This talk followed one nanobody through a series of edits against a small bacterial protein, a DUF4248 domain-containing protein. Structures and outcomes alike were computed, not measured: each verdict rested on a predicted interface, and whether any of these designs truly binds is unknown.

Target sequence: MEMRTYTKSELARLYFPMLDADLAMRKLRRWIKQNPALDEALSLCHVSKNADFYSRKQVSLIVEYFDEP

Starting nanobody: QVQLQESGGGLVQPGGSLRLSCAASGDIDRIYDVGWYRQAPGHQRELVAVKLDDGTEKYTESVKGRFTISRDNARKMVYLQMNSLKPEDTAVYYCNAEIRGKGPPNYQGKDYWGQGTQVTVSS

Computed backbone of the complex, before any changes:
């Protein structure tokens, strides 16, 4: 996959292609919360928690923990 | 290792009921999201019902009000109660679960699939 900014729904659908966007996003969020170190690292990337996207740096961190989809 | 096995499929008349069971076995630490999917001949596998770890349930529109997903964590079982069955429900039904095995820390659950159980609704 390309390391770039993704919307949260876009990235979640890559990891869980059988789920609709809402379900996929809920599942990815749970995966992140189950890894407190990842959750903390994402919060330190200077992107609002309410943003509808992950930055390139955040995507790289997610892929580091969960591998490419 | 970890395995899912469905049971409870069979032949039933329209308007009838079936209860599918899915047993998770093996080296299991935790079961997260669970779901049921189905595939009719010539069609792609489609979502039927899902129950997320946070308790959220979702059903495909054609089964709402007729099907109910449930689980028994102590027995590591997932169920699909299917009522008011229609010929259009004929398919192979697959259990899906996100399961974390026992082992070193920091494991994501992985998605596992059963081999399927045939449900046939025939007039």
């Amino acid at each position: 996959m390309e390391m770039r900014t993704y919307t949260k729904s876009e990235l979640a659908r890559l990891y869980f292609p059988m789920l609709d966007a809402d379900l996929a996003m809920r599942k990815l969020r749970r995966w992140i919360k189950q890894n407190p170190a990842l959750d903390e690292a994402l919060s330190l990337c200077h992107v609002s928690k309410n943003a509808d996207f992950y930055s390139r740096k955040q995507v790289s961190l997610i892929v580091e923990y969960f591998d490419e989809p | 290792q970890v395995q899912l096995q469905e049971s409870g499929g069979g032949l039933v008349q329209p308007g009838g009921s079936l209860r599918l069971s899915c047993a998770a076995s093996g080296d299991i630490d935790r079961i997260y999201d669970v779901g049921w999917y189905r595939q009719a001949p010539g069609h792609q596998r489609e979502l039927v019902a899902v129950k997320l770890d946070d308790g959220t349930e979702k059903y495909t529109e054609s089964v709402k009000g007729r099907f109910t997903i449930s689980r028994d964590n102590a027995r590591k079982m997932v169920y699909l109660q299917m009522n008011s069955l229609k010929p259009e429900d004929t398919a192979v039904y697959y259990c899906n679960a996100e399961i974390r095995g026992k082992g070193p820390p920091n494991y994501q659950g992985k998605d596992y699939w059963g081999q399927g159980t045939q449900v046939t609704v025939s007039s």

Residues were numbered straight along each chain, not by an antibody scheme. Three loops of a nanobody, CDR1, CDR2 and CDR3, usually do most of the gripping. For the starting design, the model could not settle on a trustworthy way of docking, so we began without a contact map. Each mutant below was compared with the reference, meaning the best design up to that point.

## Mutant 1: Y32N/Q108H

This mutant changed Y32 in CDR1 to asparagine and Q108 in CDR3 to histidine. It was favored by the calculation, by a clear margin, and became the reference. What Y32 and Q108 had been doing was unknown, because the start had no reliable pose. In the new model, the binder's N32 rested against the target's R30, and H108 sat against W31 and F66. The histidine probably suited that spot because its ring is aromatic, like its two neighbors. The edits came together, so neither could take the credit alone.

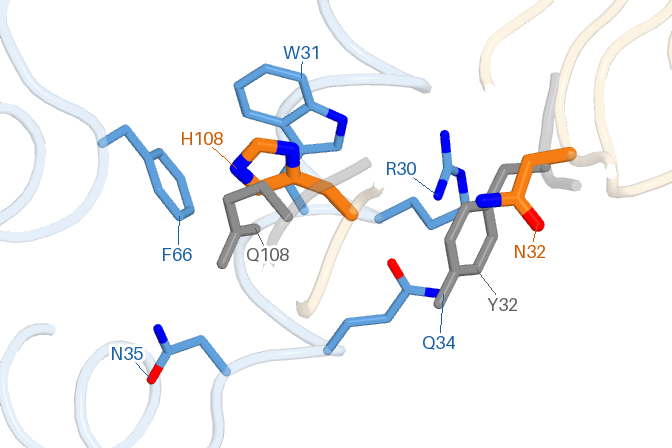
Y32N and Q108H, with the old side chains in gray, the new ones in orange and target residues including R30, W31 and F66 in blue. The close-ups each come from a single predicted structure, whose polar contacts are dashed; the description keeps to bonds found in a majority of the models.

## Mutant 2: D33G/D54S

Here two aspartates were replaced, D33 in CDR1 by glycine and D54 in CDR2 by serine. Predicted affinity decreased sharply, and the reference stayed as it was. In the reference, D33 made salt bridges with the target's K27 and R30, while D54 made one with R26. The mutant gave no dependable pose, so its own contacts could not be read. The likely reason is charge: both edits removed a negative group facing positive target residues. The pair did not show which loss mattered more.

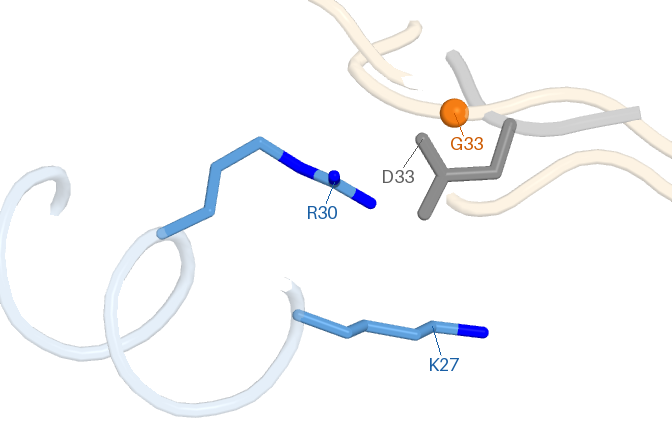
D33G, shown beside the target's K27 and R30.

## Mutant 3: D53L/G101L/Y107G

Three edits arrived at once: D53L in CDR2, with G101L and Y107G in CDR3. The modelled interface improved by a large step, and this mutant became the reference. D53 had made only slight contact with the target's R30; L53 lay firmly against it. Position 101 had no lasting contact with the target before or after. Y107 had packed against N35, whereas G107 only grazed Q34 and N35. Meanwhile H108 gained a hydrogen bond to N35, and the binder's D111 lost its salt bridge with K27. Leucine's larger nonpolar surface may have helped at 53, but three simultaneous edits could not be separated.

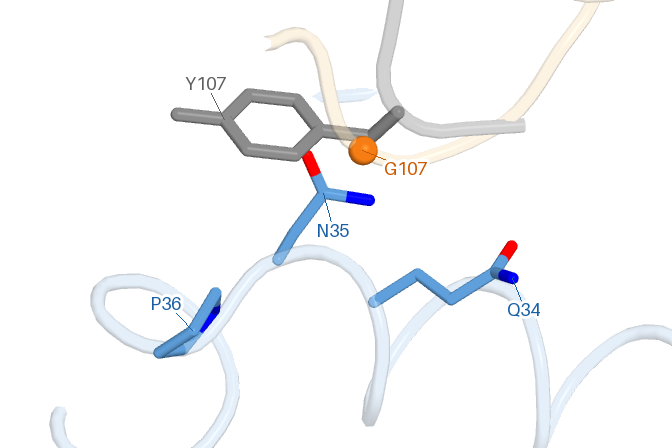
Y107G, with the target's Q34, N35 and P36 drawn nearby.

## Mutant 4: P104S

This was a single edit in CDR3, proline to serine. Its predicted effect was positive and clear, so it was carried forward as the reference. Neither P104 nor S104 held any steady contact with the target. The change appeared elsewhere in the loop, where the backbone of G107 now made a hydrogen bond to the target's N35. Because the edit stood alone, the gain belonged to it, and the effect was presumably indirect. The contacts did not show how.

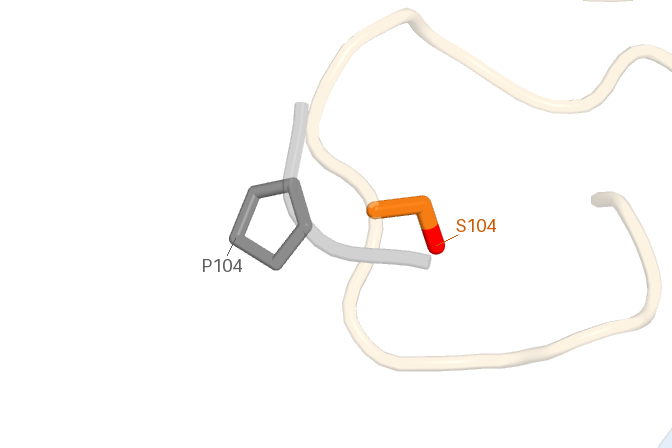
P104S, with the old binder laid onto the new pose and no target residue close enough to be drawn.

## Mutant 5: G107L/H108R

Two neighbors in CDR3 changed, glycine to leucine and histidine to arginine. The pair was strongly disfavored by the calculation, and the reference was kept. G107 had offered its backbone hydrogen bond to N35; L107 leaned on Q34 instead. H108 had packed on W31 and F66 and bonded to N35. R108 still packed on both aromatics, but its hydrogen bond now went to the backbone of F66. D33 also picked up packing against K27. Both links to N35 were gone, which may have contributed, though the contacts did not fully explain so large a drop.

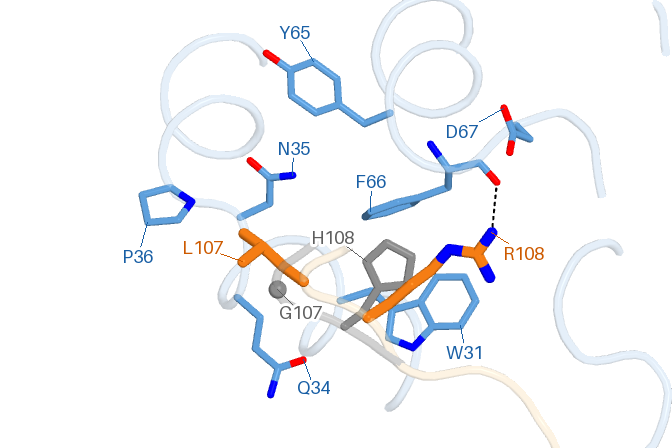
G107L and H108R, drawn with target residues including W31, Q34, N35 and F66.

## Mutant 6: G107T/G109Y

Both edits replaced a CDR3 glycine, one with threonine and one with tyrosine. The mutant was expected to hurt binding badly, and it was set aside. In the reference, G107 held N35 through its backbone, and G109 lightly touched W31. The mutant's docking was too uncertain to say what T107 or Y109 touched. Added bulk was the simplest inference, with the share of each edit unresolved.

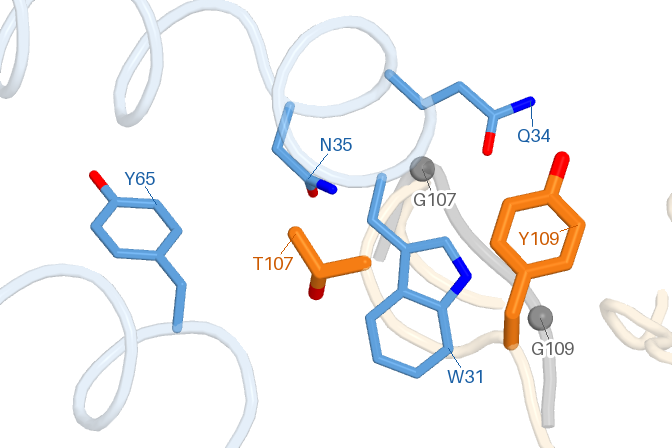
G107T and G109Y, laid onto the reference's pose beside the target's W31, Q34, N35 and Y65.

## Mutant 7: D33N/L52N/L53F

This one touched CDR1 once and CDR2 twice. The predicted effect was strongly negative, leaving the reference in place. D33 had bridged K27 and R30, L52 had packed on R26, and L53 had packed on R30. No believable pose came back for the mutant. Asparagine is close to aspartate in size but carries no charge, so the lost attraction to K27 and R30 was a reasonable suspect. The two CDR2 edits could have done harm as well.

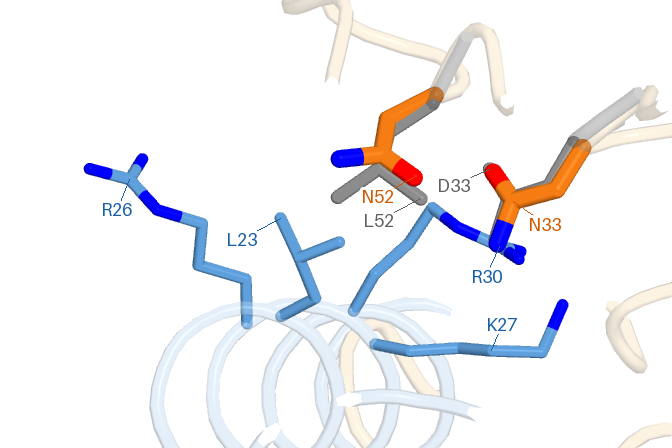
D33N and L52N, laid onto the reference's pose near the target's L23, R26, K27 and R30.

## Mutant 8: D33T/T56I/K58R

The edits were D33T in CDR1 and T56I and K58R in CDR2. Predicted affinity fell a long way, and the reference did not change. This time the pose could be read. T33 kept a hydrogen bond to R30, but the salt bridges from position 33 to K27 and R30 were gone. T56 had brushed L23 and R26; I56 brushed only R26. K58 had paired with the target's D20 and packed on L23, whereas R58 paired with D22, still packed on L23, and came close to the like-charged R26. D111 formed a salt bridge with K27, evidently not enough to compensate. Poorer charge matching was the likely theme, though the three edits remained entangled.

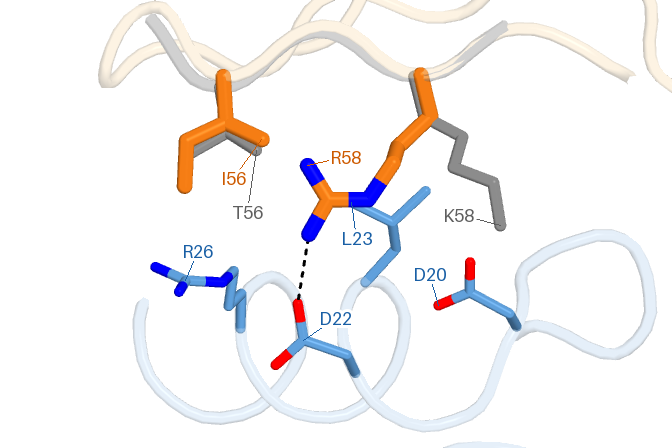
T56I and K58R, with the target's D20, D22, L23 and R26.

## Mutant 9: G107P/H108G

In CDR3, glycine became proline and the histidine beside it became glycine. The modelled interface deteriorated severely, so the reference stood. G107 had supplied the backbone hydrogen bond to N35. H108 had packed on W31 and F66 and also bonded to N35. The mutant's placement could not be trusted. Glycine has no side chain to offer the two aromatics, which probably counted against H108G, but the proline edit could not be excused.

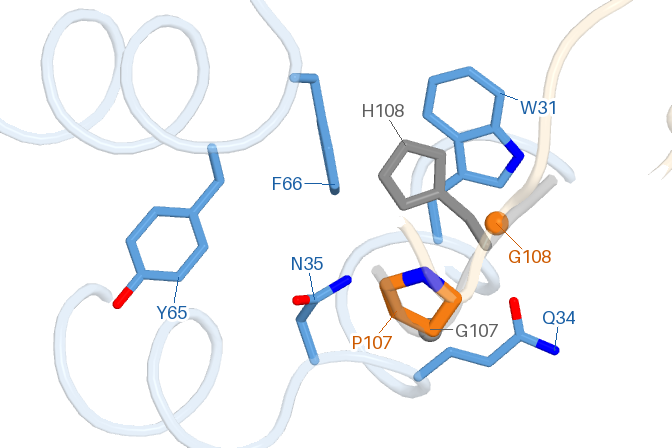
G107P and H108G, near the target's W31, Q34, N35, Y65 and F66.

## Mutant 10: K58L/G107V/G109L

One CDR2 edit joined two in CDR3, each bringing in a greasy side chain. The combination was heavily disfavored by the calculation, and the reference remained. K58 had made its salt bridge with D20 and packed on L23, G107 had bonded to N35 through its backbone, and G109 had lightly met W31. No firm pose emerged for the mutant. Leucine could not replace the charge pairing with D20, a likely cost, though not the only possible one.

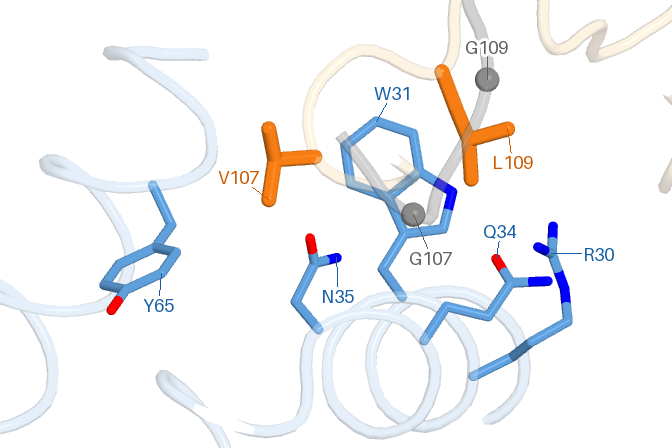
G107V and G109L, laid onto the reference's pose beside target residues including W31, Q34 and N35.

## Mutant 11: T56I/G107P

This mutant paired T56I in CDR2 with G107P in CDR3. It was expected to bind far less well than the reference, which was kept. I56 packed on R26, a fuller contact than T56 had made with L23 and R26. P107 packed on Q34 and N35, but the backbone hydrogen bond to N35 disappeared, and so did the one from H108. D33 gained packing on K27. Losing both polar links to N35 was the likelier problem, and the extra packing did not rescue the prediction.

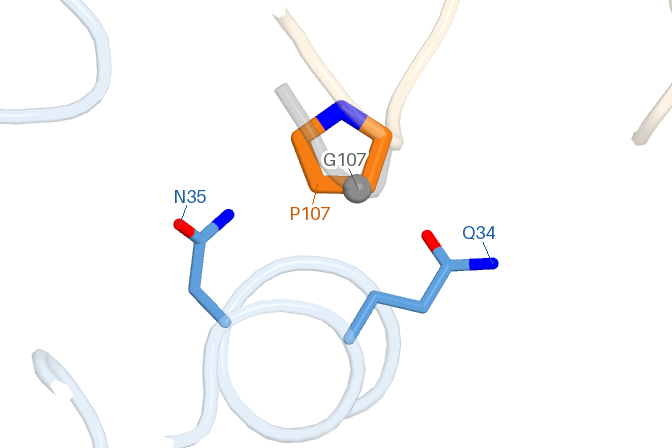
G107P, with the target's Q34 and N35.

## Mutant 12: N32Y/N106D/H108G

N32Y returned CDR1 to its starting residue, while N106D and H108G altered CDR3. The predicted effect was negative, and large, so nothing was carried forward. N32 had packed on R30, N106 had made light contact with N35 and Y65, and H108 had held W31, F66 and N35. The mutant had no reliable pose. Losing the histidine's aromatic ring was again a fair suspicion, but any of the three could have contributed.

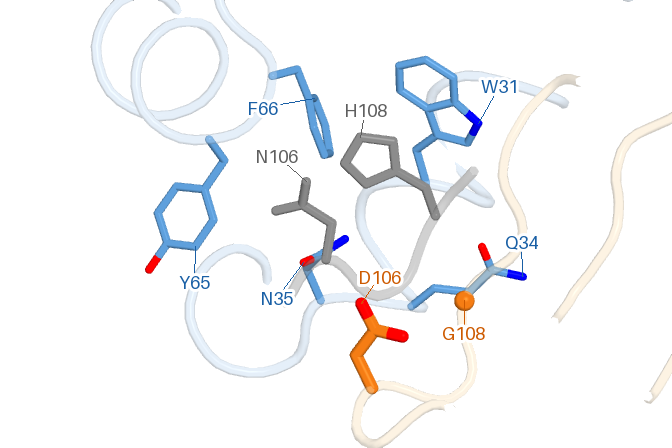
N106D and H108G, near target residues including W31, N35, Y65 and F66.

## Mutant 13: D33S/T56E

D33 in CDR1 became serine and T56 in CDR2 became glutamate. Predicted affinity dropped steeply, and the reference held. D33 had bridged K27 and R30; T56 had only grazed L23 and R26. Where the mutant would sit was unclear. Serine is uncharged, so losing the negative group at 33 was the more natural explanation, though unproven.

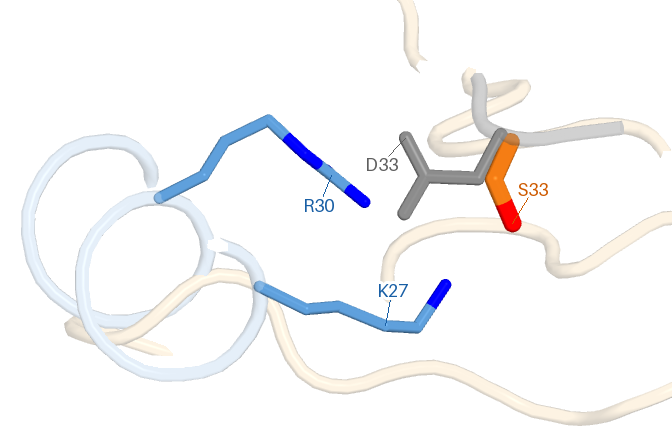
D33S, laid onto the reference's pose beside the target's K27 and R30.

## Mutant 14: E98L/G107A/G109L

All three edits fell in CDR3. The calculation strongly disfavored the mutant, and the reference was retained. E98 had been busy: salt bridges with K27 and R30, plus a hydrogen bond to W31 and packing against it. G107 had bonded to N35 through its backbone, and G109 had touched W31 lightly. No pose could be relied on afterward. Leucine has no charge to offer K27 and R30, which probably hurt, while the two glycine edits clouded the verdict.

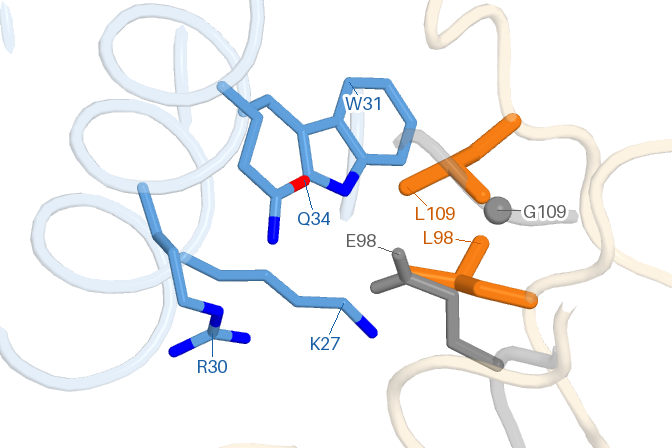
E98L and G109L, with the target's K27, R30, W31 and Q34.

## Mutant 15: T56R/H108S

The edits were T56R in CDR2 and H108S in CDR3. The modelled interface worsened greatly, and the reference was unchanged. T56 had skimmed L23 and R26, while H108 had packed on W31 and F66 and bonded to N35. The new contacts could not be read with confidence. Serine is small and has no ring to set against the aromatics, a likely handicap, but the partner edit left the blame shared.

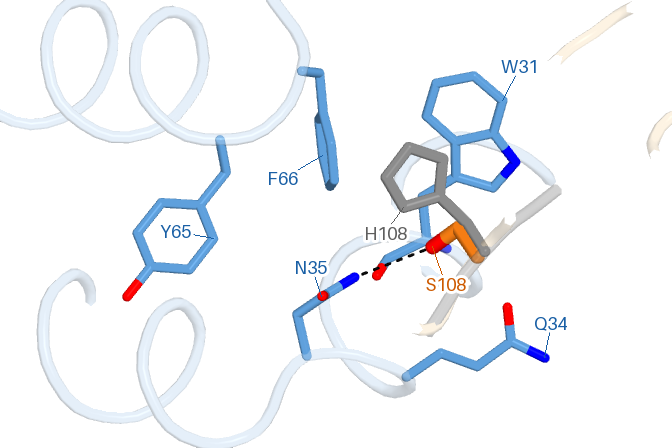
H108S, near the target's W31, Q34, N35, Y65 and F66.

## Mutant 16: L52Q/L53Q

Both CDR2 leucines became glutamines. This was strongly disfavored by the calculation, and the reference stayed. L52 had packed on R26; Q52 packed on L23 and bonded to its backbone. L53 had packed on R30; Q53 still did, and added hydrogen bonds to R30 and Q34. D111 gained a salt bridge with K27, while N32 lost its packing on R30. On paper the polar contacts increased, so the contacts did not explain the size of the fall.

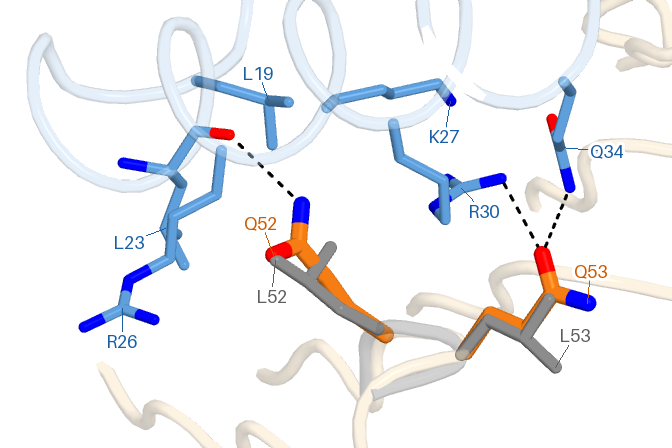
L52Q and L53Q, with target residues including L23, R26, R30 and Q34.

## Where it ended

The best design overall was mutant 4, carrying Y32N, D53L, G101L, P104S, Y107G and Q108H. It was predicted to be far better than the start, with a confidently modelled interface.

Final nanobody: QVQLQESGGGLVQPGGSLRLSCAASGDIDRINDVGWYRQAPGHQRELVAVKLLDGTEKYTESVKGRFTISRDNARKMVYLQMNSLKPEDTAVYYCNAEIRLKGSPNGHGKDYWGQGTQVTVSS

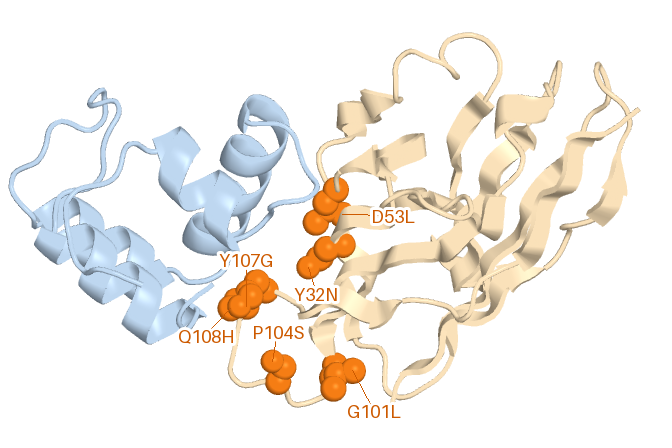
The whole final complex, with the target in pale blue, the binder in pale orange and the side chains that differ from the start as orange spheres.

## What this target wanted

The predictions favored negative charge at the binder positions that paired with the target's R26, K27 and R30: D33, D54 and E98. Glycine, asparagine, threonine and serine all fared badly at 33, though always alongside other edits. D54 and E98 were each tested once, also in company. Not every acid nearby was needed, since D53L belonged to a winning mutant.

At 58, the predictions favored lysine, which paired with D20 and packed on L23. Neither leucine nor arginine did well there, so positive charge alone did not seem sufficient. At 52 and 53, leucine was the best residue seen, lying against R26 and R30; the alternatives tried after it came only in losing combinations.

In CDR3, the favored pattern was glycine beside histidine. G107 reached N35 through its backbone, and every replacement tried for it, even small alanine, appeared in a losing mutant. So did both larger residues tried at 109. H108 met W31, F66 and N35 together, and arginine, glycine and serine did not match it. On the framework, Y37 and W113 packed on M18 but were never varied.

The predictions favored, then, keeping the acids at 33, 54 and 98, lysine at 58, leucine at 52 and 53 and histidine at 108, and avoiding bulk at 107 and 109. Only P104S was tested alone; the other lessons came from combinations and should be held more loosely.